Antibody mutants against a bacterial plasmid stabilization protein

The surface we look at today is a mixed one: a helical face with greasy and polar patches, the edge of a strand, and loops carrying histidines. It belongs to a plasmid stabilization protein from Bacteroidota, and the sequence shown may be only one domain of it. The binder is an antibody Fv, with a heavy chain (HC) and a light chain (LC). Every structure and every statement about binding here comes from computation; nothing has been measured at the bench.

Target: MEKIIIYLPEVRIYFNDLMDVLFKQEYFGFMDSAEEYVLKIKSFIEENIATFPAKNTPVELQQYGEKYLTYKANEHTSWYIFFSQIEQNYFIKFITNNHTSLAAKLNIDY

Starting antibody: VH: QVQLVQSGGGLVQPGGSLRVSCAASGFDLSYSWMDWVRQAPGKGFEWVGRSRSKYHNFTTEYAASVRGRFTISRHTSEDLLYLELNTVKTEDTAVYFCARVRVFPLLPVWLALGSDIWGQGTMVTVSS VL: DIQMTQSPSSVSASVGDRVIITCRASQGIDYLLAWYQQKPGRAPRLLIYDASTLQSGVPSRFSGRGSGTEFTLTINSLQPEDFATYYCQQLYSTPFTFGGGTKVEIK

In silico complex, binder last:
């Protein structure tokens, strides 16, 4: 059976909000469009979630899922994607980045 | 054409008040973070304060040197930004610039990256 | 407050020269540093943000590098329009302080 990736409502809302503010700020005048930026995050999840060894979520953050992926978007920005897995079903429950206070709890590996 | 055009300024006595205005065109001021920065004659720059965008309910921050004396405000329907200088001192003498801050919205965190659009500057002279 | 120490305070150079300007922070600011150019009587112009990212419309002879506490702006082949004063600014924490400036003068 092929893997199934399910984005929980909070994550879908997050992606839409991110896309909207990136567009309103006109951040990507010389780079990928706001849609393409968010699509790259989703593509990374879809291409890697079943094949790359995900890291275990620290106990303090287990409410967000048992494992997480790291997507390095550029030299300064990393995205952390939290999920739970049941058989071939991957539930994407939360996403954050290296500039948040929540992400500081992941920096044990720095 | 994206630009910031300033007005106001001039001579004011110590203890007095003055307003400097900044008019935006070519972009929606309500979605922009805006800084006030000053440059004393023959000197470098001093950051004065910041007004965040409508995403942050237009909250403001100030340098300690002006906190309690200066106020940043907006007339959002007219794309106007104001700096009100109250209880001015001679050390407030400077050219005042408004500037649009380039921002990366890494929700919920927003990173200020630098100021990409600047007004032409407005001279404020505090003298007896 | 984070102090930004800029060196040299001035440099005399000829067209075609490579000019290197240094900015040092009194504490770590990651990569949250901008570089500006200012000509007399004019507003500053953003050259570089995020320590190394070139602002749109800025010539590629300008480059920035550094992180943490040490940053440099390099002009690889000085042009007549590059004679100006250059400033860094840290965007890490309030107050968002500027360096003292570096005046680049024609020799």
């Amino acid at each position: 059976m092929e893997k199934i990736i399910i984005y929980l409502p909070e994550v879908r809302i997050y992606f839409n909000d991110l896309m909207d503010v990136l567009f309103k700020q006109e951040y990507f005048g010389f780079m990928d469009s706001a849609e393409e930026y968010v699509l790259k995050i989703k593509s990374f999840i879809e291409e890697n979630i079943a094949t790359f060894p995900a890291k275990n979520t620290p106990v303090e953050l287990q409410q967000y899922g048992e494992k997480y992926l790291t997507y390095k978007a550029n030299e300064h920005t990393s995205w952390y994607i939290f999920f739970s897995q049941i058989e071939q079903n991957y539930f994407i429950k939360f996403i954050t980045n290296n500039h948040t206070s929540l992400a500081a709890k992941l920096n044990i590996d720095y | 054409q994206v630009q910031l055009v300033q007005s106001g300024g001039g001579l004011v006595q110590p203890g007095g008040s003055l307003r400097v205005s900044c008019a935006a065109s070519g972009f929606d001021l309500s979605y922009s973070w805006m800084d006030w920065v000053r440059q004393a004659p023959g000197k470098g720059f001093e950051w004065v304060g910041r007004s965040r965008s409508k995403y942050h309910n237009f909250t403001t921050e100030y340098a300690a040197s002006v906190r309690g004396r200066f106020t940043i405000s907006r007339h959002t329907s007219e794309d106007l930004l104001y700096l009100e200088l109250n209880t001015v001192k001679t050390e407030d003498t400077a050219v005042y610039f408004c500037a649009r801050v380039r921002v990366f919205p890494l929700l919920p965190v927003w990173l200020a990256l630098g100021s990409d659009i600047w007004g032409q500057g407005t001279m404020v002279t505090v003298s007896s | 407050d984070i102090q930004m120490t800029q060196s040299p305070s001035s440099v005399s150079a000829s067209v075609g020269d490579r000019v290197i300007i240094t900015c040092r922070a009194s504490q770590g600011i990651d990569y949250l540093l901008a570089w500006y150019q200012q000509k007399p009587g004019r507003a500053p112009r953003l050259l570089i943000y995020d320590a190394s990212t070139l602002q749109s419309g800025v010539p590629s002879r300008f480059s920035g590098r550094g992180s943490g506490t040490e940053f440099t702006l390099t002009i690889n082949s000085l042009q007549p329009e590059d004679f100006a004063t250059y400033y860094c600014q840290q965007l890490y924490s309030t107050p968002f302080t500027f360096g003292g400036g570096t005046k680049v003068e024609i020799k």

Residues are numbered sequentially along each chain shown. In the starting model, the long CDR-H3 does most of the work. HC Phe104, Pro105 and Leu107 lie along the target's helical residues, among them Tyr14, Asp17, Val21 and Leu22. HC Leu106 reaches the strand residues Thr77 and Trp79 and the loop residue His99. On the other side, LC Tyr31 holds His76 and His99. This antibody is our first template; a mutant replaces it only if it is predicted to bind better.

1. Does HC L106K, in the middle of CDR-H3, improve binding to the target?

Result: No, it is predicted to make binding much worse. Leu106 rests against target Thr77, Trp79 and His99, and its backbone hydrogen-bonds to Asn97. The model cannot place Lys106 reliably, so no new contacts can be read. A likely reason is that a charged side chain poorly replaces a greasy one beside Trp79. The template stays.

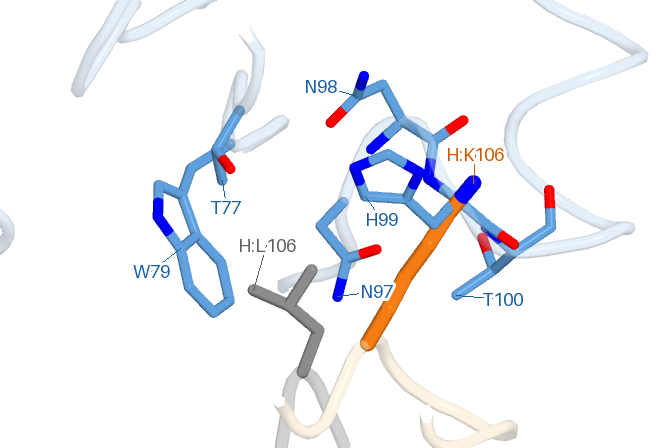
HC L106K laid onto the earlier pose, near target Thr77, Trp79 and His99; the old side chain is gray, the new one orange and the target's residues blue. Only one of the repeated predictions is pictured each time, with dashes for its possible hydrogen bonds; the discussion ignores those that don't recur across predictions.

2. Is there any binding benefit from HC P105Y/HC L106I/LC Y49W, two mutations in CDR-H3 and one in the light-chain framework?

Result: None; the trio is a large predicted liability. Pro105 touches target Val21, Leu22 and Gln25, and Leu106 covers Thr77, Trp79 and His99, while LC Tyr49 has no steady contact. None of the replacements settles into a reliable position, so the contacts cannot say which mutation does the harm. The template is unchanged.

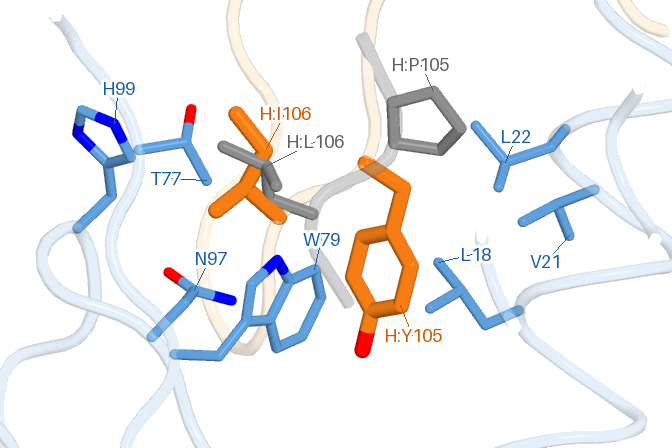
HC P105Y and HC L106I laid onto the earlier pose, with target Val21, Leu22, Trp79 and His99.

3. May I ask you to tell me whether the HC P105Y/HC L107N/LC Y31I mutant binds the target less or more avidly than the template?

Result: Less avidly, by prediction. Tyr105 gains a hydrogen bond to target Asp17 but leaves Leu22 and Gln25. Asn107 also bonds to Asp17, yet loses its backbone bond to Asn97 and its contact with Val21. LC Ile31 keeps only His76, where Tyr31 also bonded to His99 and the His76 backbone. Probably the new polar contacts do not repay those losses, though the three mutations cannot be separated. The template stays.

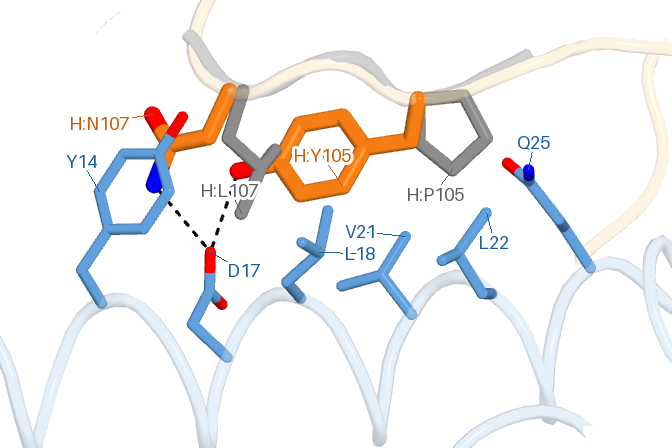
HC P105Y and HC L107N beside target Tyr14, Asp17, Val21 and Leu22.

4. Should LC Y31D, in CDR-L1, be avoided?

Result: Yes, predicted binding drops. Tyr31 hydrogen-bonds to target His99 and to the backbone of His76, and lies against both histidines. Asp31 loses both bonds and His99 altogether, resting instead on Glu75 and His76. This is a single mutation, so the loss is its own; two negative charges side by side are a plausible part of it. The template is kept.

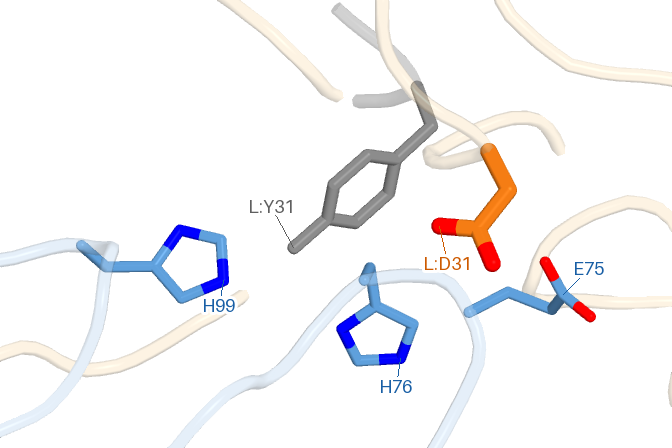
LC Y31D beside target Glu75, His76 and His99.

5. Does HC S53G/HC L106Y/HC W110F, one mutation in CDR-H2 and two in CDR-H3, improve binding to the target?

Result: Yes, predicted binding improves. Tyr106 keeps target Thr77, Trp79 and His99, adds Asn97, and hydrogen-bonds to Thr77. Phe110 keeps Trp110's contacts with Val21 and Gln25, and residue 53 has no steady contact before or after. Elsewhere, LC Ser52 gains a bond to Glu75. An aromatic side chain with a polar end seems to suit this strand edge, but the trio shares the credit. All three mutations enter the template.

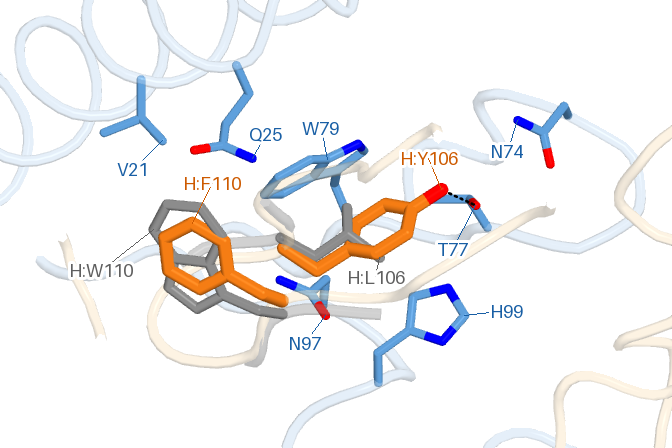
HC L106Y and HC W110F beside target Val21, Gln25, Thr77, Trp79 and His99.

6. Is there any binding benefit from HC F104Y/HC P105G/LC D50S, which touches CDR-H3 and CDR-L2?

Result: None; it is a large predicted liability. Phe104 meets target Leu22, Tyr27 and Tyr37, but Tyr104 keeps only Tyr27. Gly105 merely grazes Leu18, Val21 and Leu22. LC Ser50 keeps the backbone bond to His76 but not the side-chain contact, and HC Tyr106 loses its bond to Thr77. Smaller side chains at 105 and 50 probably leave less to pack, though no single mutation can be blamed. The template stays.

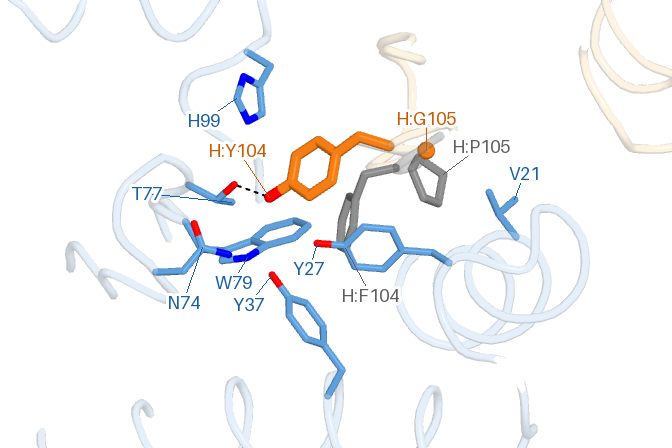
HC F104Y and HC P105G beside target Val21, Tyr27, Tyr37 and Thr77.

7. May I ask you to tell me whether the HC Y55E/HC F104Q/LC S52Y mutant, changed in CDR-H2, CDR-H3 and CDR-L2, binds the target less or more avidly than the template?

Result: Far less avidly, by prediction. In the template, Tyr55 lies on target Val21, Phe104 on Leu22, Tyr27 and Tyr37, and LC Ser52 bonds to Glu75. The model gives no dependable placement for the new residues. Swapping two aromatics for a charged and a polar side chain plausibly weakens the greasy contacts, but the trio is not resolved further. The template is unchanged.

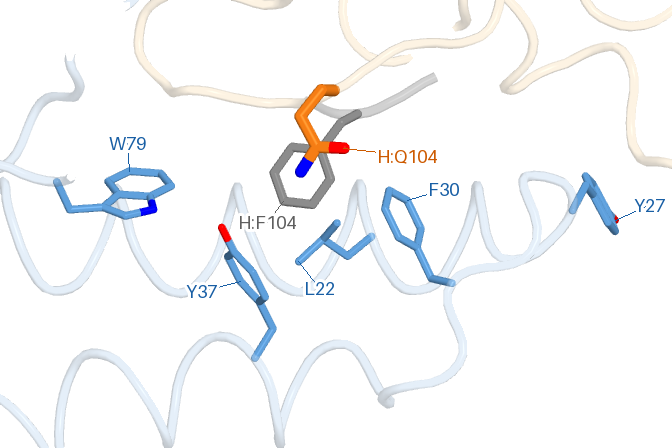
HC F104Q beside target Leu22, Tyr27, Tyr37 and Trp79.

8. Should LC D50Q, in CDR-L2, be avoided?

Result: No, it is predicted to boost binding. Residue 50 keeps the same contacts before and after: its backbone bonds to target His76 and its side chain rests there. Removing a negative charge may help, since Glu75 is next door to His76. Elsewhere, HC Leu107 gains a backbone bond to Asn97, while HC Tyr106 loses Trp79. Gln50 joins the template.

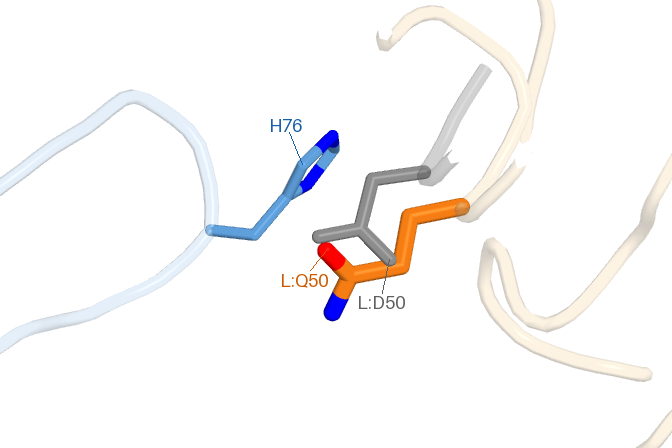
LC D50Q beside target His76.

9. Does HC L113F, towards the end of CDR-H3, improve binding to the target?

Result: No, it is predicted to make binding worse. Leu113 has no steady contact in this template, whereas Phe113 reaches target Tyr27. HC Leu111 also gains His99, but HC Leu107 loses its backbone bond to Asn97. That loss may matter, yet the contacts do not clearly explain the result. Leu113 stays in the template.

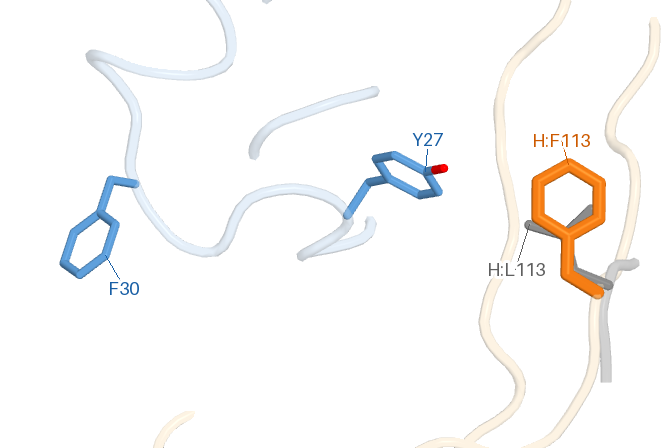
HC L113F beside target Tyr27 and Phe30.

10. Is there any binding benefit from HC H56N/HC F58Y/HC S115L, two mutations in CDR-H2 and one in CDR-H3?

Result: Yes, a predicted benefit. None of the three original residues has a steady contact, and afterwards only Asn56 comes near the target, brushing Gln25. Neighbouring HC Tyr55 gains Gln25, while HC Phe110 loses Val21. Such small changes do not really explain the gain, and it cannot be assigned to one mutation. All three are carried into the template.

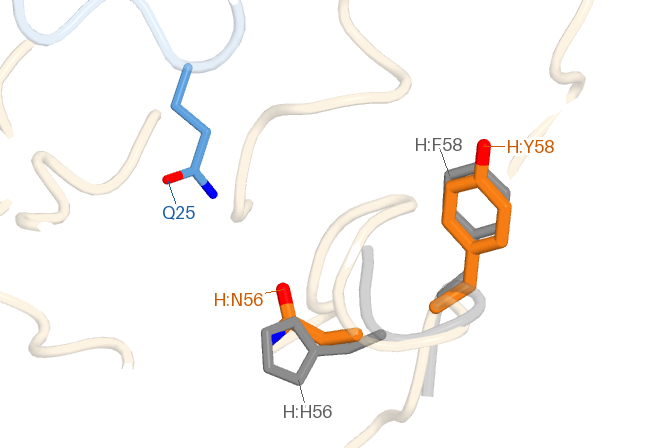
HC H56N and HC F58Y near target Gln25.

11. May I ask you to tell me whether the HC P105Y mutant, now tested alone, binds the target less or more avidly than the template?

Result: Far less avidly, by prediction. Pro105 sits against target Leu18, Val21 and Leu22. The model finds no reliable place for Tyr105, so its contacts cannot be compared. Tyrosine is much larger than proline, and the snug helical face may not accommodate it. Pro105 remains in the template.

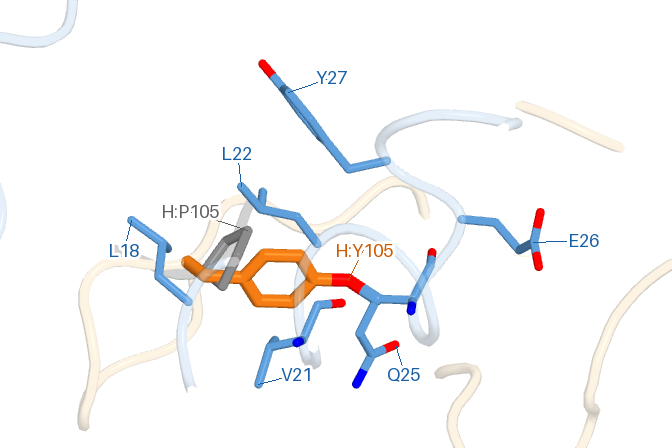
HC P105Y beside target Leu18, Val21, Leu22 and Gln25.

12. Should HC R100Y/HC L107I/LC S52L, two mutations in CDR-H3 and one in CDR-L2, be avoided?

Result: Yes, predicted binding drops. Tyr100 gains a bond to the backbone of target Gln25, where Arg100 only skims Glu26. Ile107 keeps Tyr14, Asp17 and Leu18 but loses the backbone bond to Asn97. LC Leu52 rests on His76, but its side chain cannot hydrogen-bond to Glu75 as Ser52 does. The lost bonds may outweigh the new one; the shares are unknown. The template stays.

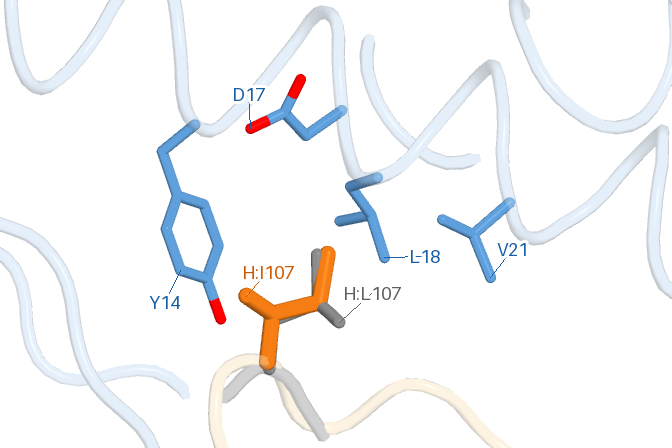
HC L107I beside target Tyr14, Asp17, Leu18 and Val21.

13. Does HC G53D/HC Y106L/HC L111R, one mutation in CDR-H2 and two in CDR-H3, improve binding to the target?

Result: No, it is predicted to make binding much worse. Asp53 gains a bond to target Gln25, and HC Arg100 forms a salt bridge with Glu26. Against that, Leu106 loses Tyr106's bond to Thr77, and Arg111 only skims His99, where Leu111 rests firmly. Losing the polar end of Tyr106 may contribute, but the trio hides each share. The template is unchanged.

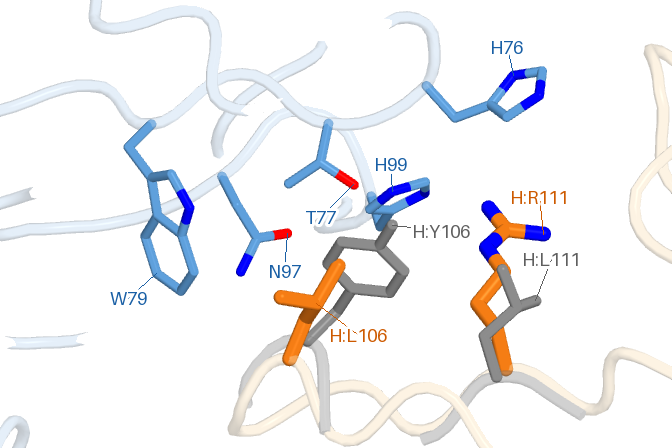
HC Y106L and HC L111R beside target Thr77, Trp79, Asn97 and His99.

14. Is there any binding benefit from HC V103L/HC Y106L/LC Q50D, two mutations in CDR-H3 and one in CDR-L2?

Result: None; it is a large predicted liability. Leu103 skims target Gln25 and Tyr27 just as Val103 does. Leu106 reaches Trp79 but again lacks the bond to Thr77. LC Asp50 still touches His76 but loses its backbone bond there. The returning negative charge may be unwelcome near Glu75, though the mutations are not separated. The template stays.

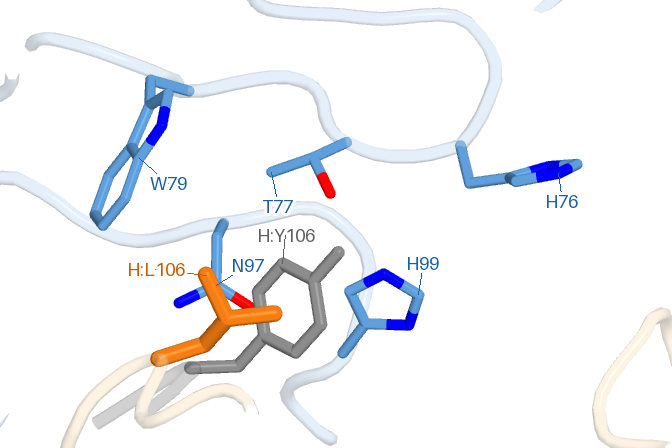
HC Y106L beside target Thr77, Trp79, Asn97 and His99.

15. May I ask you to tell me whether the HC R100Y/HC Y106P/LC Y31I mutant, changed in CDR-H3 and CDR-L1, binds the target less or more avidly than the template?

Result: Less avidly, by prediction. Tyr100 again bonds to the backbone of target Gln25. Pro106 keeps Asn97 and His99 and reaches Trp79, but loses the bond to Thr77. LC Ile31 keeps His76 but loses both of Tyr31's hydrogen bonds. Proline and isoleucine side chains cannot form such bonds, a likely part of the drop. The template is kept.

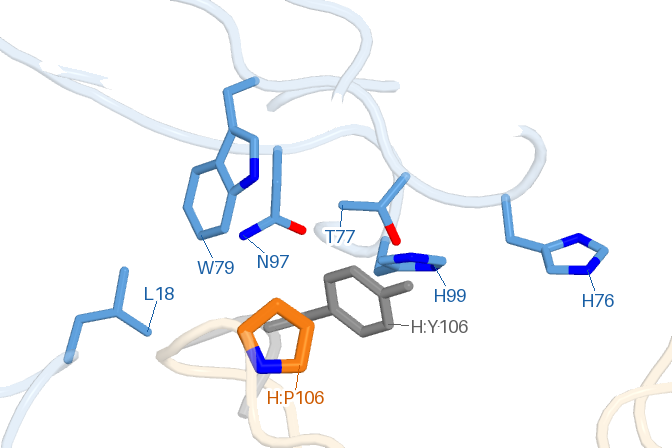
HC Y106P beside target Thr77, Trp79, Asn97 and His99.

16. Should HC F104L/HC Y106W/HC L107F, three neighbouring mutations in CDR-H3, be avoided?

Result: Yes, predicted binding drops sharply. Trp106 spreads widely, adding target Leu18, Leu22, Tyr27, Tyr37 and Trp79 while keeping its bonds to Thr77 and Asn97. But Leu104 gives up Leu22, Tyr37 and Trp79, and Phe107 loses the backbone bond to Asn97. The larger Trp106 may be crowding its neighbours, although the trio leaves this open. The template stays.

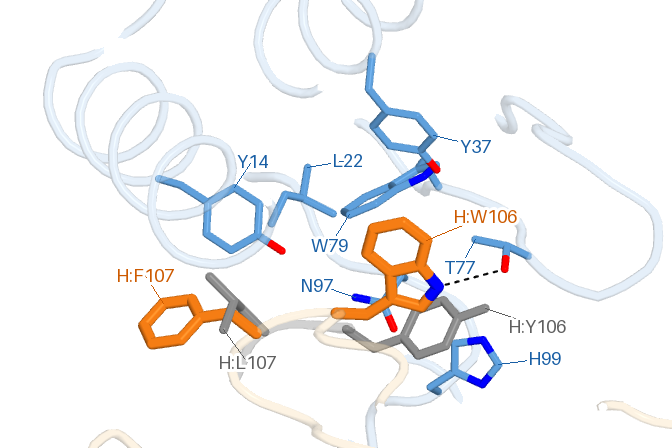
HC Y106W and HC L107F beside target Tyr14, Leu22, Tyr37, Trp79 and Asn97.

17. Does HC L111D, in CDR-H3, improve binding to the target?

Result: No, it is predicted to be roughly neutral. Leu111 rests on target His99; Asp111 hydrogen-bonds to it instead. HC Arg102 and Tyr106 also gain bonds, to the Tyr27 backbone and to His99, while HC Val109 exchanges Thr100 for His99. One kind of contact seems to replace another at little net gain. Leu111 is retained.

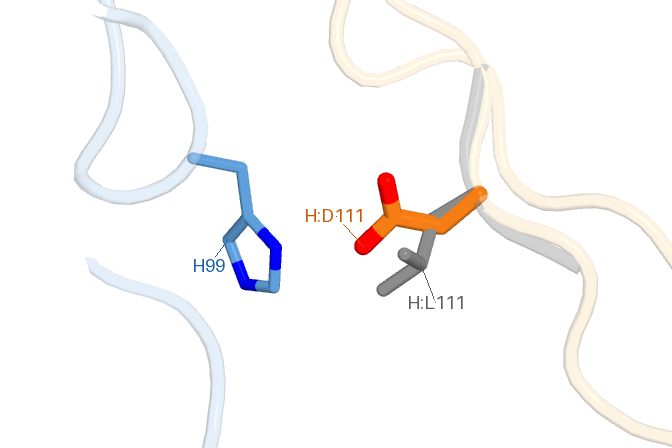
HC L111D beside target His99.

The overall best is therefore the template from mutant 10, carrying HC S53G/L106Y/W110F/H56N/F58Y/S115L and LC D50Q. It is predicted to bind far better than the starting antibody.

Best antibody: VH: QVQLVQSGGGLVQPGGSLRVSCAASGFDLSYSWMDWVRQAPGKGFEWVGRSRGKYNNYTTEYAASVRGRFTISRHTSEDLLYLELNTVKTEDTAVYFCARVRVFPYLPVFLALGLDIWGQGTMVTVSS VL: DIQMTQSPSSVSASVGDRVIITCRASQGIDYLLAWYQQKPGRAPRLLIYQASTLQSGVPSRFSGRGSGTEFTLTINSLQPEDFATYYCQQLYSTPFTFGGGTKVEIK

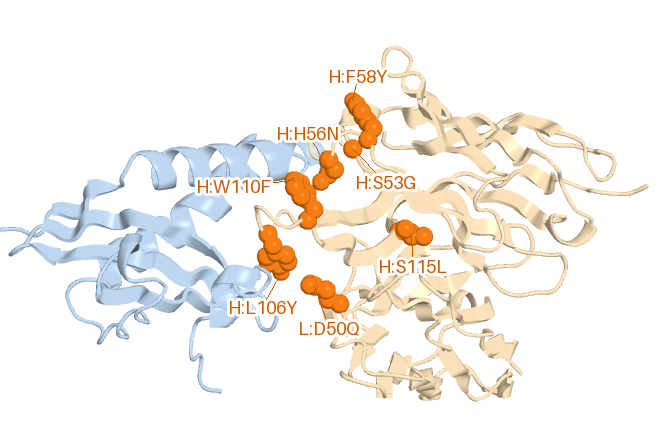
The whole complex, target pale blue and binder pale orange, with side chains that differ from the start as orange spheres.

What, then, does this target want from a binder? The predictions favor a CDR-H3 that presents a compact, greasy surface to the helices. Keep proline at HC 105: tyrosine alone is predicted to be very harmful there, and glycine fares badly in company. Phenylalanine at HC 104 and leucine at HC 107 also look preferable, though their replacements were tested only in combinations. At HC 106, tyrosine is the favored choice, joining aromatic contact to a hydrogen bond with Thr77; lysine alone is strongly disfavored, and the other replacements fail only in company. On the histidine side, keep tyrosine at LC 31, avoid aspartate there, and prefer neutral glutamine to aspartate at LC 50. HC 111 tolerates leucine or aspartate, while phenylalanine at HC 113 is best avoided. Above all, do not judge a mutation by added contacts alone: several mutants gain them and are still predicted to bind worse.